The target was a DUF167 domain-containing protein from Chloroflexota.

Target sequence: MKPKRLINPQFHNGRGGAAIAVHIKVNAAQDGILRISREGKVYIQLAAKNKSEIDANLVAFVAAFFSVKTHQVELLGNPASNERLVTITGLTTEDLQRKITAAAD

Starting minibinder: MTDEEAYRRLEEILREIKANEGNLDKQFALLLEAARIIREFRHTKDPKVLDASTRIKKAASDVLAAAQ

This is the structural model for those sequences.
């Protein structure tokens, strides 16, 4: 009865990458990871207050968290939703898994 | 890769995502490939690539909703 993890590193064209399911809460005092669910969904709070600023704020936060450049981060998903699929390229699978595993319960 | 090739591959990815309902590993891998294409063609003016990219972003939302 254990569902597959939502964090799924993808090795594509000889370069590492991952797709991460993210839930967003806005109007926070500061950006940060709130928790990571058992299934690997990452709950992120963002200081953004305007809908037009959410995605830029999320990209910047994710890039900083994983120590990658913003052009390595792409967001997929309906902009009206509080959920995104976050894709990150050029990150080693080991580093990505290490950061996520250390933060997951 | 050309705009036409990008469009064709994004269309194939959309079909494969639908064909792989219930297989999150495969769907996420397809979406990761799609994201790389969308990034490479971020300055495109080709309406087919723009439309396919929008449909990929919606498909990602559908995959996330089904994964819950």
């Amino acid at each position: 009865m254990k569902p597959k993890r939502l964090i799924n590193p993808q090795f594509h064209n000889g370069r590492g990458g991952a797709a991460i399911a993210v839930h967003i809460k806005v109007n926070a005092a500061q950006d940060g990871i709130l928790r990571i669910s058992r299934e690997g969904k990452v709950y992120i709070q963002l200081a953004a207050k305007n809908k037009s600023e959410i995605d830029a704020n999320l990209v910047a936060f994710v890039a900083a968290f994983f120590s990658v450049k913003t052009h390595q981060v792409e967001l997929l998903g309906n902009p009206a939703s509080n959920e995104r699929l976050v894709t990150i390229t050029g990150l080693t699978t080991e580093d990505l898994q290490r950061k996520i595993t250390a933060a997951a319960d | 890769m050309t705009d036409e090739e990008a469009y064709r591959r994004l269309e194939e990815i959309l079909r494969e995502i639908k064909a792989n309902e219930g297989n999150l590993d495969k769907q996420f891998a397809l979406l990761l490939e799609a994201a790389r294409i969308i990034r490479e063609f971020r300055h495109t003016k080709d309406p087919k690539v723009l439309d396919a990219s929008t449909r990929i972003k919606k498909a990602a939302s559908d995959v996330l909703a089904a994964a819950q």

All structures and outcomes here were computed rather than measured, with candidates ranked by comparing their predicted interfaces.

## Candidate 1: L31→Y

L31→Y, in the binder's second helix, ranked worse than the starting design. Leucine had rested against target L76 and L85, and tyrosine kept those partners. This hydrophobic patch on the target's strands probably suited a compact aliphatic group better than a large ring with a polar tip.

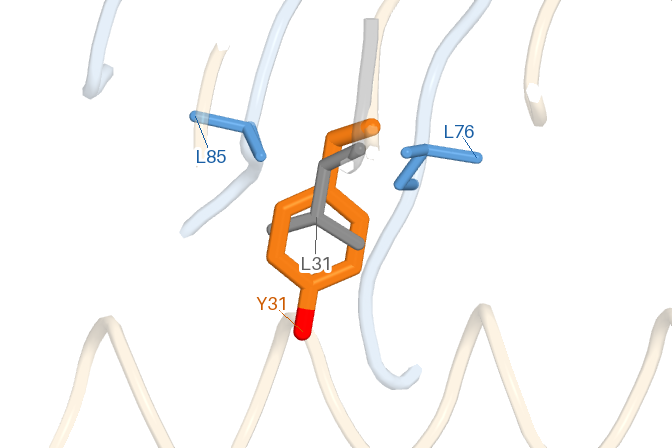
L31→Y beside target L76 and L85, with the old side chain gray, the new one orange and target residues blue. Throughout, dashed lines are the polar contacts of just the one model drawn; the text goes by what most predictions agree on, which may be fewer bonds.

## Candidate 2: R39→Q

R39→Q, farther along helix 2, also ranked worse than the start. Like arginine, glutamine lay against target H71 and hydrogen-bonded to its backbone. Elsewhere, binder K57 gained a salt bridge to target E74, while binder F28 lost target L6 and binder L32 exchanged target Q10 and G17 for F11. That rearranged packing may have been the cost.

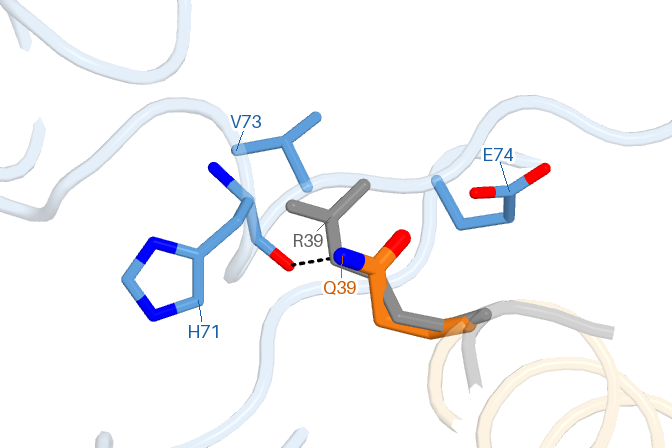
R39→Q with target H71, V73 and E74.

## Candidate 3: L31→I

With L31→I, the design ranked far worse than the start. It could not be placed reliably on the target, leaving nothing to compare with leucine's contacts to target L76 and L85. Isoleucine is similarly hydrophobic but branches nearer the backbone, so shape or lower helix propensity may have mattered.

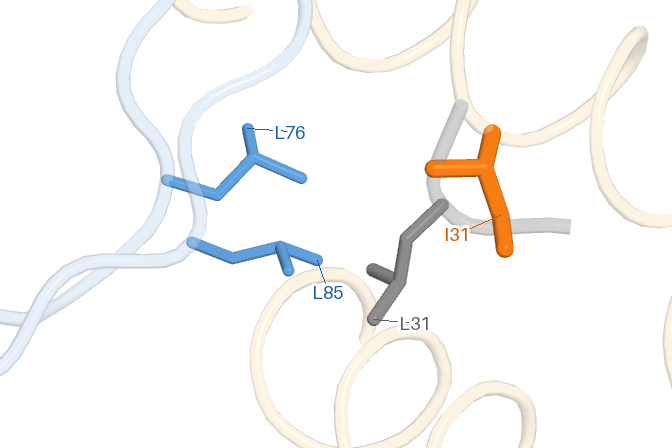
L31→I near target L76 and L85.

## Candidate 4: K57→R/A60→R

The helix 3 pair K57→R/A60→R ranked far worse than the start and gave no dependable binding geometry. Originally, binder K57 made a main-chain hydrogen bond with target G77, and binder A60 sat against target L76. Forcing a long, charged side chain into alanine's space was a plausible cause, though neither mutation was tested alone.

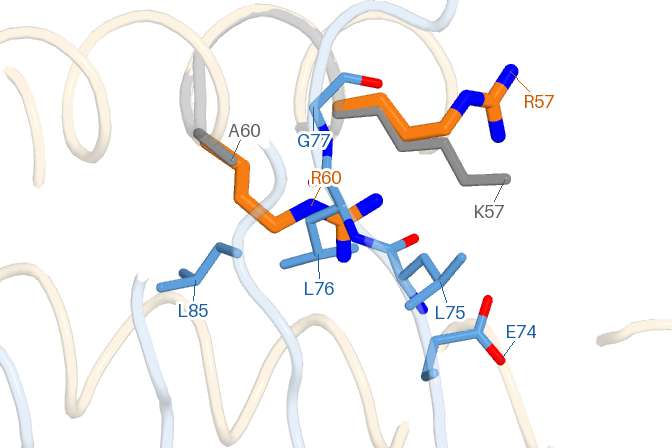
K57→R/A60→R laid onto the earlier design's pose, with target E74, L76, G77 and L85.

## Candidate 5: R39→Y/Q68→K

R39→Y/Q68→K ranked far worse than the starting design. Tyrosine touched target H71 and E74 but lacked arginine's hydrogen bond to the H71 backbone. At the binder's C-terminus, Q68 had hydrogen-bonded to target E83, whereas lysine found no lasting partner despite its complementary charge. Either loss could have contributed.

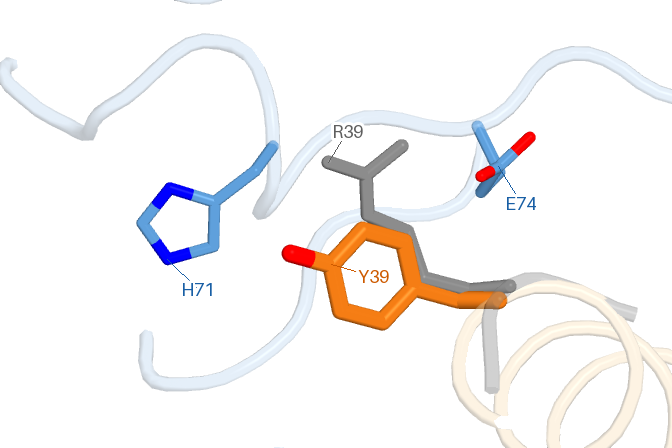
R39→Y next to target H71 and E74.

## Candidate 6: R39→K

The mutation R39→K ranked worse than the start. Lysine preserved the charge and the interactions with target H71, and also reached target E74, but the main-chain bond between binder K57 and target G77 disappeared. Positive charge alone apparently could not substitute for arginine's broad guanidinium group.

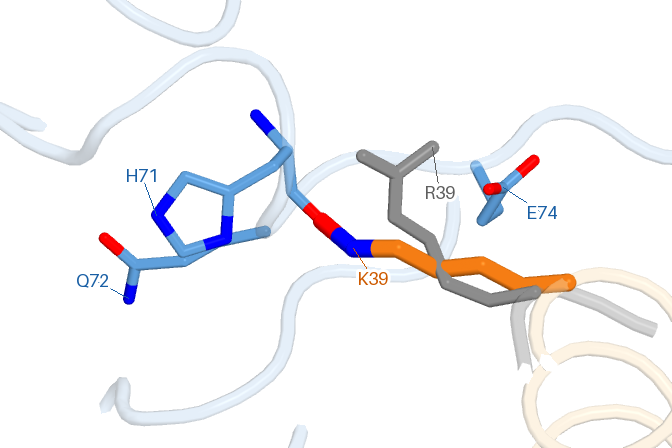
R39→K with target H71, Q72 and E74.

## Candidate 7: R39→K/L64→H

R39→K/L64→H ranked far worse than the start, and its placement on the target was uncertain. Binder L64, in helix 3, had nestled among target A21, E83, R84 and L85. Since R39→K alone cost less, putting polar histidine into this partly hydrophobic site probably added to the damage.

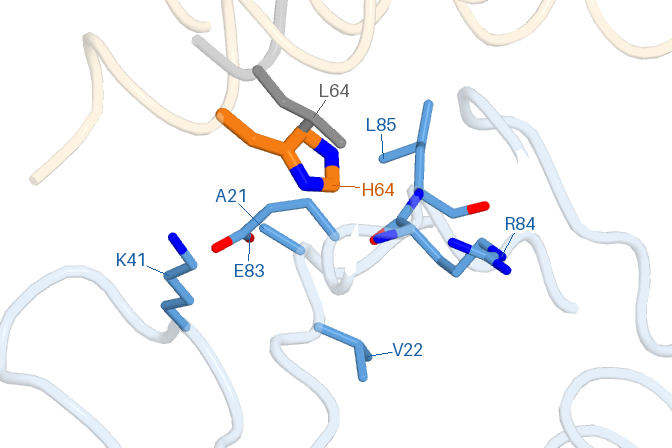
L64→H among target A21, E83, R84 and L85.

## Candidate 8: F28→M/L64→M

F28→M/L64→M ranked better than the start and became the current lead. In helix 2, F28 had covered target L6, N8, A19 and L85, of which methionine retained only L85. Binder M64 kept target A21, R84 and L85 but not E83. Binder K57 gained packing against target G77, while binder D25 lost its hydrogen bond to target N8.

These mostly reduced contacts did not explain the gain. Flexible methionines may have let the helices settle more comfortably, but neither could be credited separately.

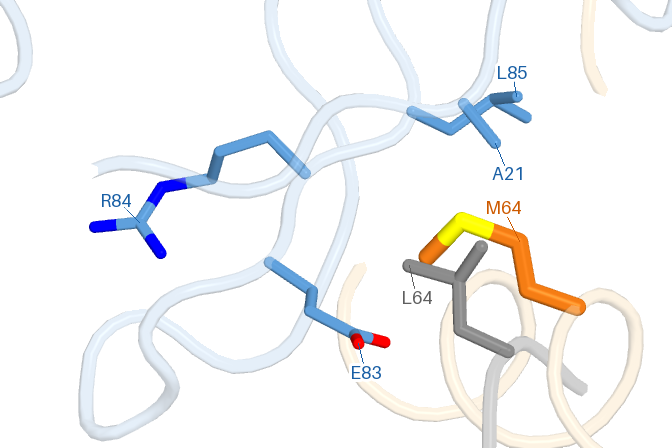
L64→M with target A21, E83, R84 and L85.

## Candidate 9: L32→F

Added to the methionine pair, L32→F ranked worse and was dropped. In the middle of helix 2, the ring kept leucine's contacts with target G17 and T87, gave up A18 and reached I88 and T89. Meanwhile, binder I56 and A60 lost target L76 and L85, respectively, suggesting that the ring was accommodated at the expense of helix 3.

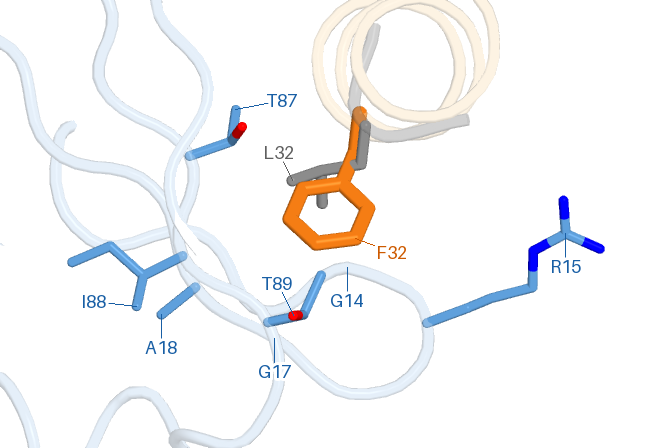
L32→F near target G17, A18, T87, I88 and T89.

## Candidate 10: K58→Y

K58→Y, in helix 3, ranked better and joined the methionines in the current lead. Lysine had made no persistent contact, whereas tyrosine lay against N78 and P79 in a target loop. Aromatic rings pack well against proline and amide groups, so the gain probably came from extending the interface onto this loop.

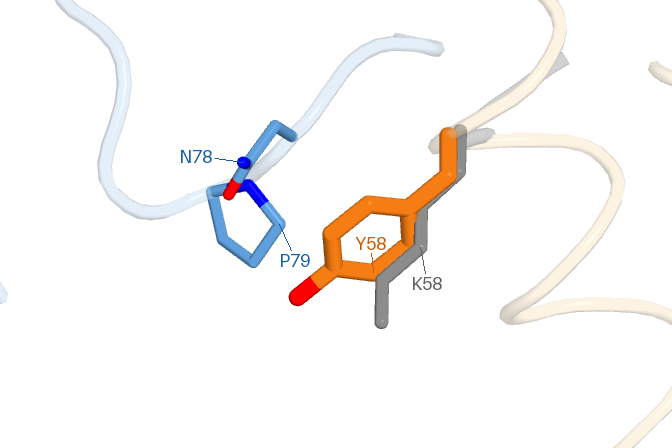
K58→Y beside target N78 and P79.

## Candidate 11: A35→V/R36→H

The helix 2 mutations A35→V/R36→H ranked worse than the current lead. Valine kept alanine's contacts with target L76 and T87 but lost E74. Binder R36 had touched target T89 and hydrogen-bonded to the target G16 backbone, albeit near the positive target R15; histidine met target F11 and H12 instead.

The binder shifted, gaining salt bridges to target R5 and E74 while binder L31 and L32 lost target L85 and T87, respectively. The new charge pairs seemingly could not repay the disrupted central packing.

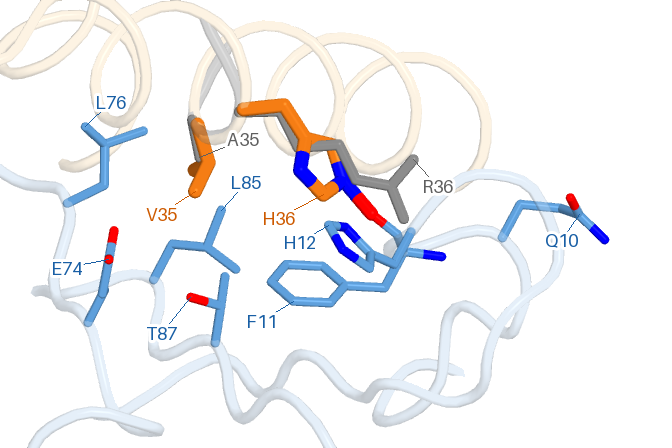
A35→V/R36→H, with the old binder laid onto the new pose, near target F11, H12, E74, L76 and T87.

## Candidate 12: L32→F

Tried again with binder Y58 present, L32→F ranked better and was carried forward. Here leucine had touched target Q10, A18, A19 and T87. Phenylalanine relinquished A19 but added target H12, G17, I88 and T89. This time helix 3 held its contacts, and binder M28 and M64 gained target L6 and E83, respectively.

Only K58→Y distinguished this background from that of candidate 9. The tyrosine may have steadied helix 3 enough for the larger ring to fit.

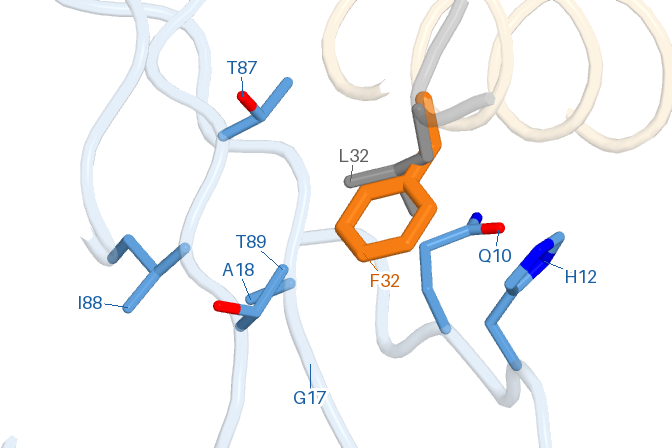
L32→F among target Q10, H12, G17, A18, T87, I88 and T89.

## Candidate 13: E33→V

E33→V ranked worse than the new lead. Both side chains only grazed target H12, though neighboring binder F32 lost target I88. The direct contacts explained little; valine's lower helix propensity may have unsettled helix 2.

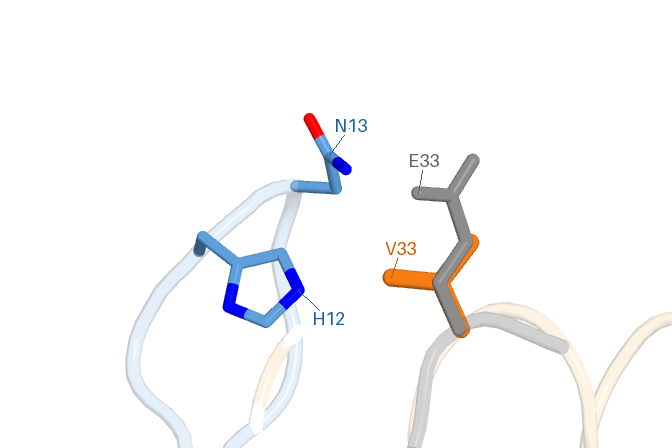
E33→V near target H12 and N13.

## Candidate 14: Y58→Q/Q68→D

Together, Y58→Q/Q68→D ranked far worse than the current lead. Glutamine replaced the ring's packing against target N78 with a hydrogen bond. Binder Q68 had by now been hydrogen-bonding to target K41; aspartate formed a salt bridge there but also approached the negative target E83. Binder D25 and M28 both lost target N8. Lost packing and charge repulsion were both plausible causes.

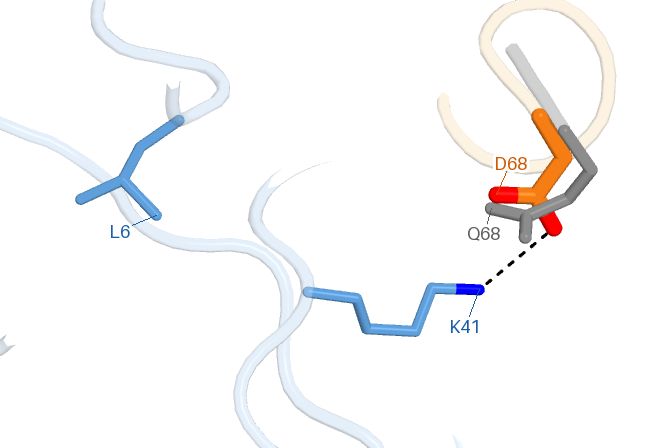
Q68→D with target L6 and K41.

## Candidate 15: L31→F/F32→R

Against the current lead, L31→F/F32→R ranked far worse. Binder F31 kept target L76 but lost L85. Arginine hydrogen-bonded to target N8 and still touched Q10 and T87, but abandoned the rest of the ring's footprint, and binder A35 lost target E74 and T87. New polar bonds again appeared a poor trade for close packing.

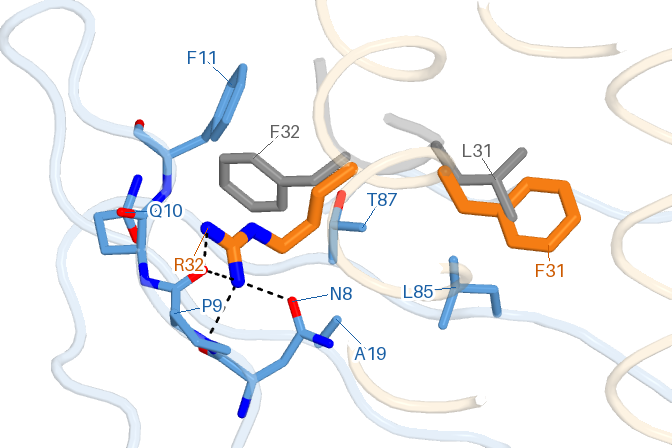
L31→F/F32→R with target N8, Q10, F11, A19, L85 and T87.

## Candidate 16: M64→D

M64→D ranked far worse than the current lead. Methionine's packing against target A21, E83, R84 and L85 vanished, leaving a short carboxylate near the like-charged E83. Helix 2 also lost contacts with target N8 and Q10, suggesting that the mismatch spread across the interface.

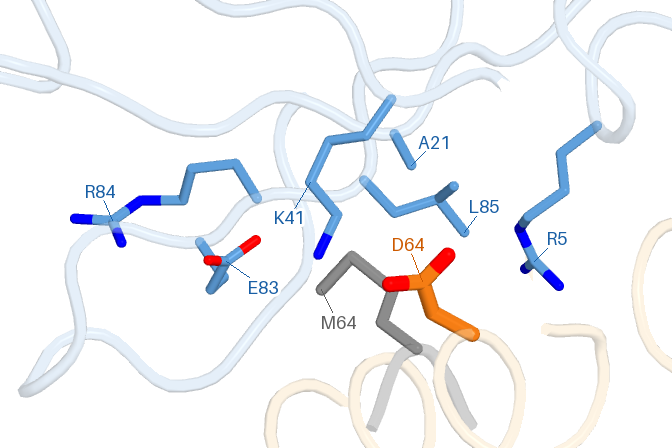
M64→D near target A21, K41, E83, R84 and L85.

## The resulting design

The best design was candidate 12, which carried F28→M/L32→F/K58→Y/L64→M. It ranked far better than the start, and its interface was predicted with confidence.

Final sequence: MTDEEAYRRLEEILREIKANEGNLDKQMALLFEAARIIREFRHTKDPKVLDASTRIKYAASDVMAAAQ

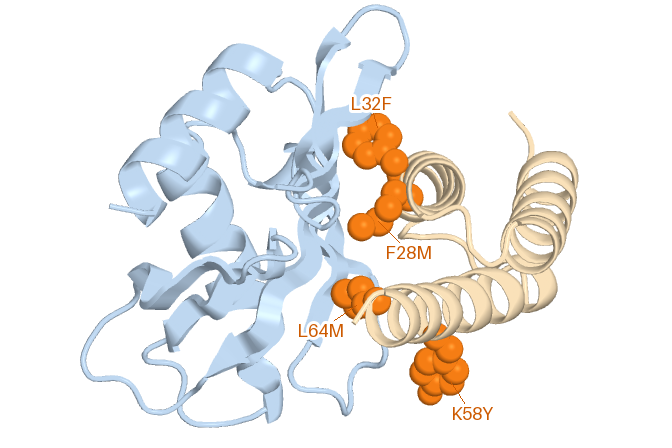
The final complex, with the target pale blue, the binder pale orange and side chains differing from the start as orange spheres.

## What the predictions favored

The predictions favored a hydrophobic face on binder helices 2 and 3, laid across target L76, L85 and T87. Binder position 31 preferred leucine to tyrosine or isoleucine, with I56 and the small A35 and A60 completing the center. Methionines at binder 28 and 64 were favored as a pair. Tyrosine at binder 58 covered target N78, and only with it present did phenylalanine at 32 help. At the edges, binder 39 did best as arginine beside target H71 and E74, while binder D25, S61 and Q68 supplied hydrogen bonds to target N8, N78 and K41, and the K57 backbone bonded to target G77.

For predicted binding, the changes to avoid were charged or polar groups at central binder positions, acidic side chains near target E83, and new β-branched residues in helix 2, although several of these were seen only in paired mutations. Extra hydrogen bonds or salt bridges did not rescue candidates that gave up central packing.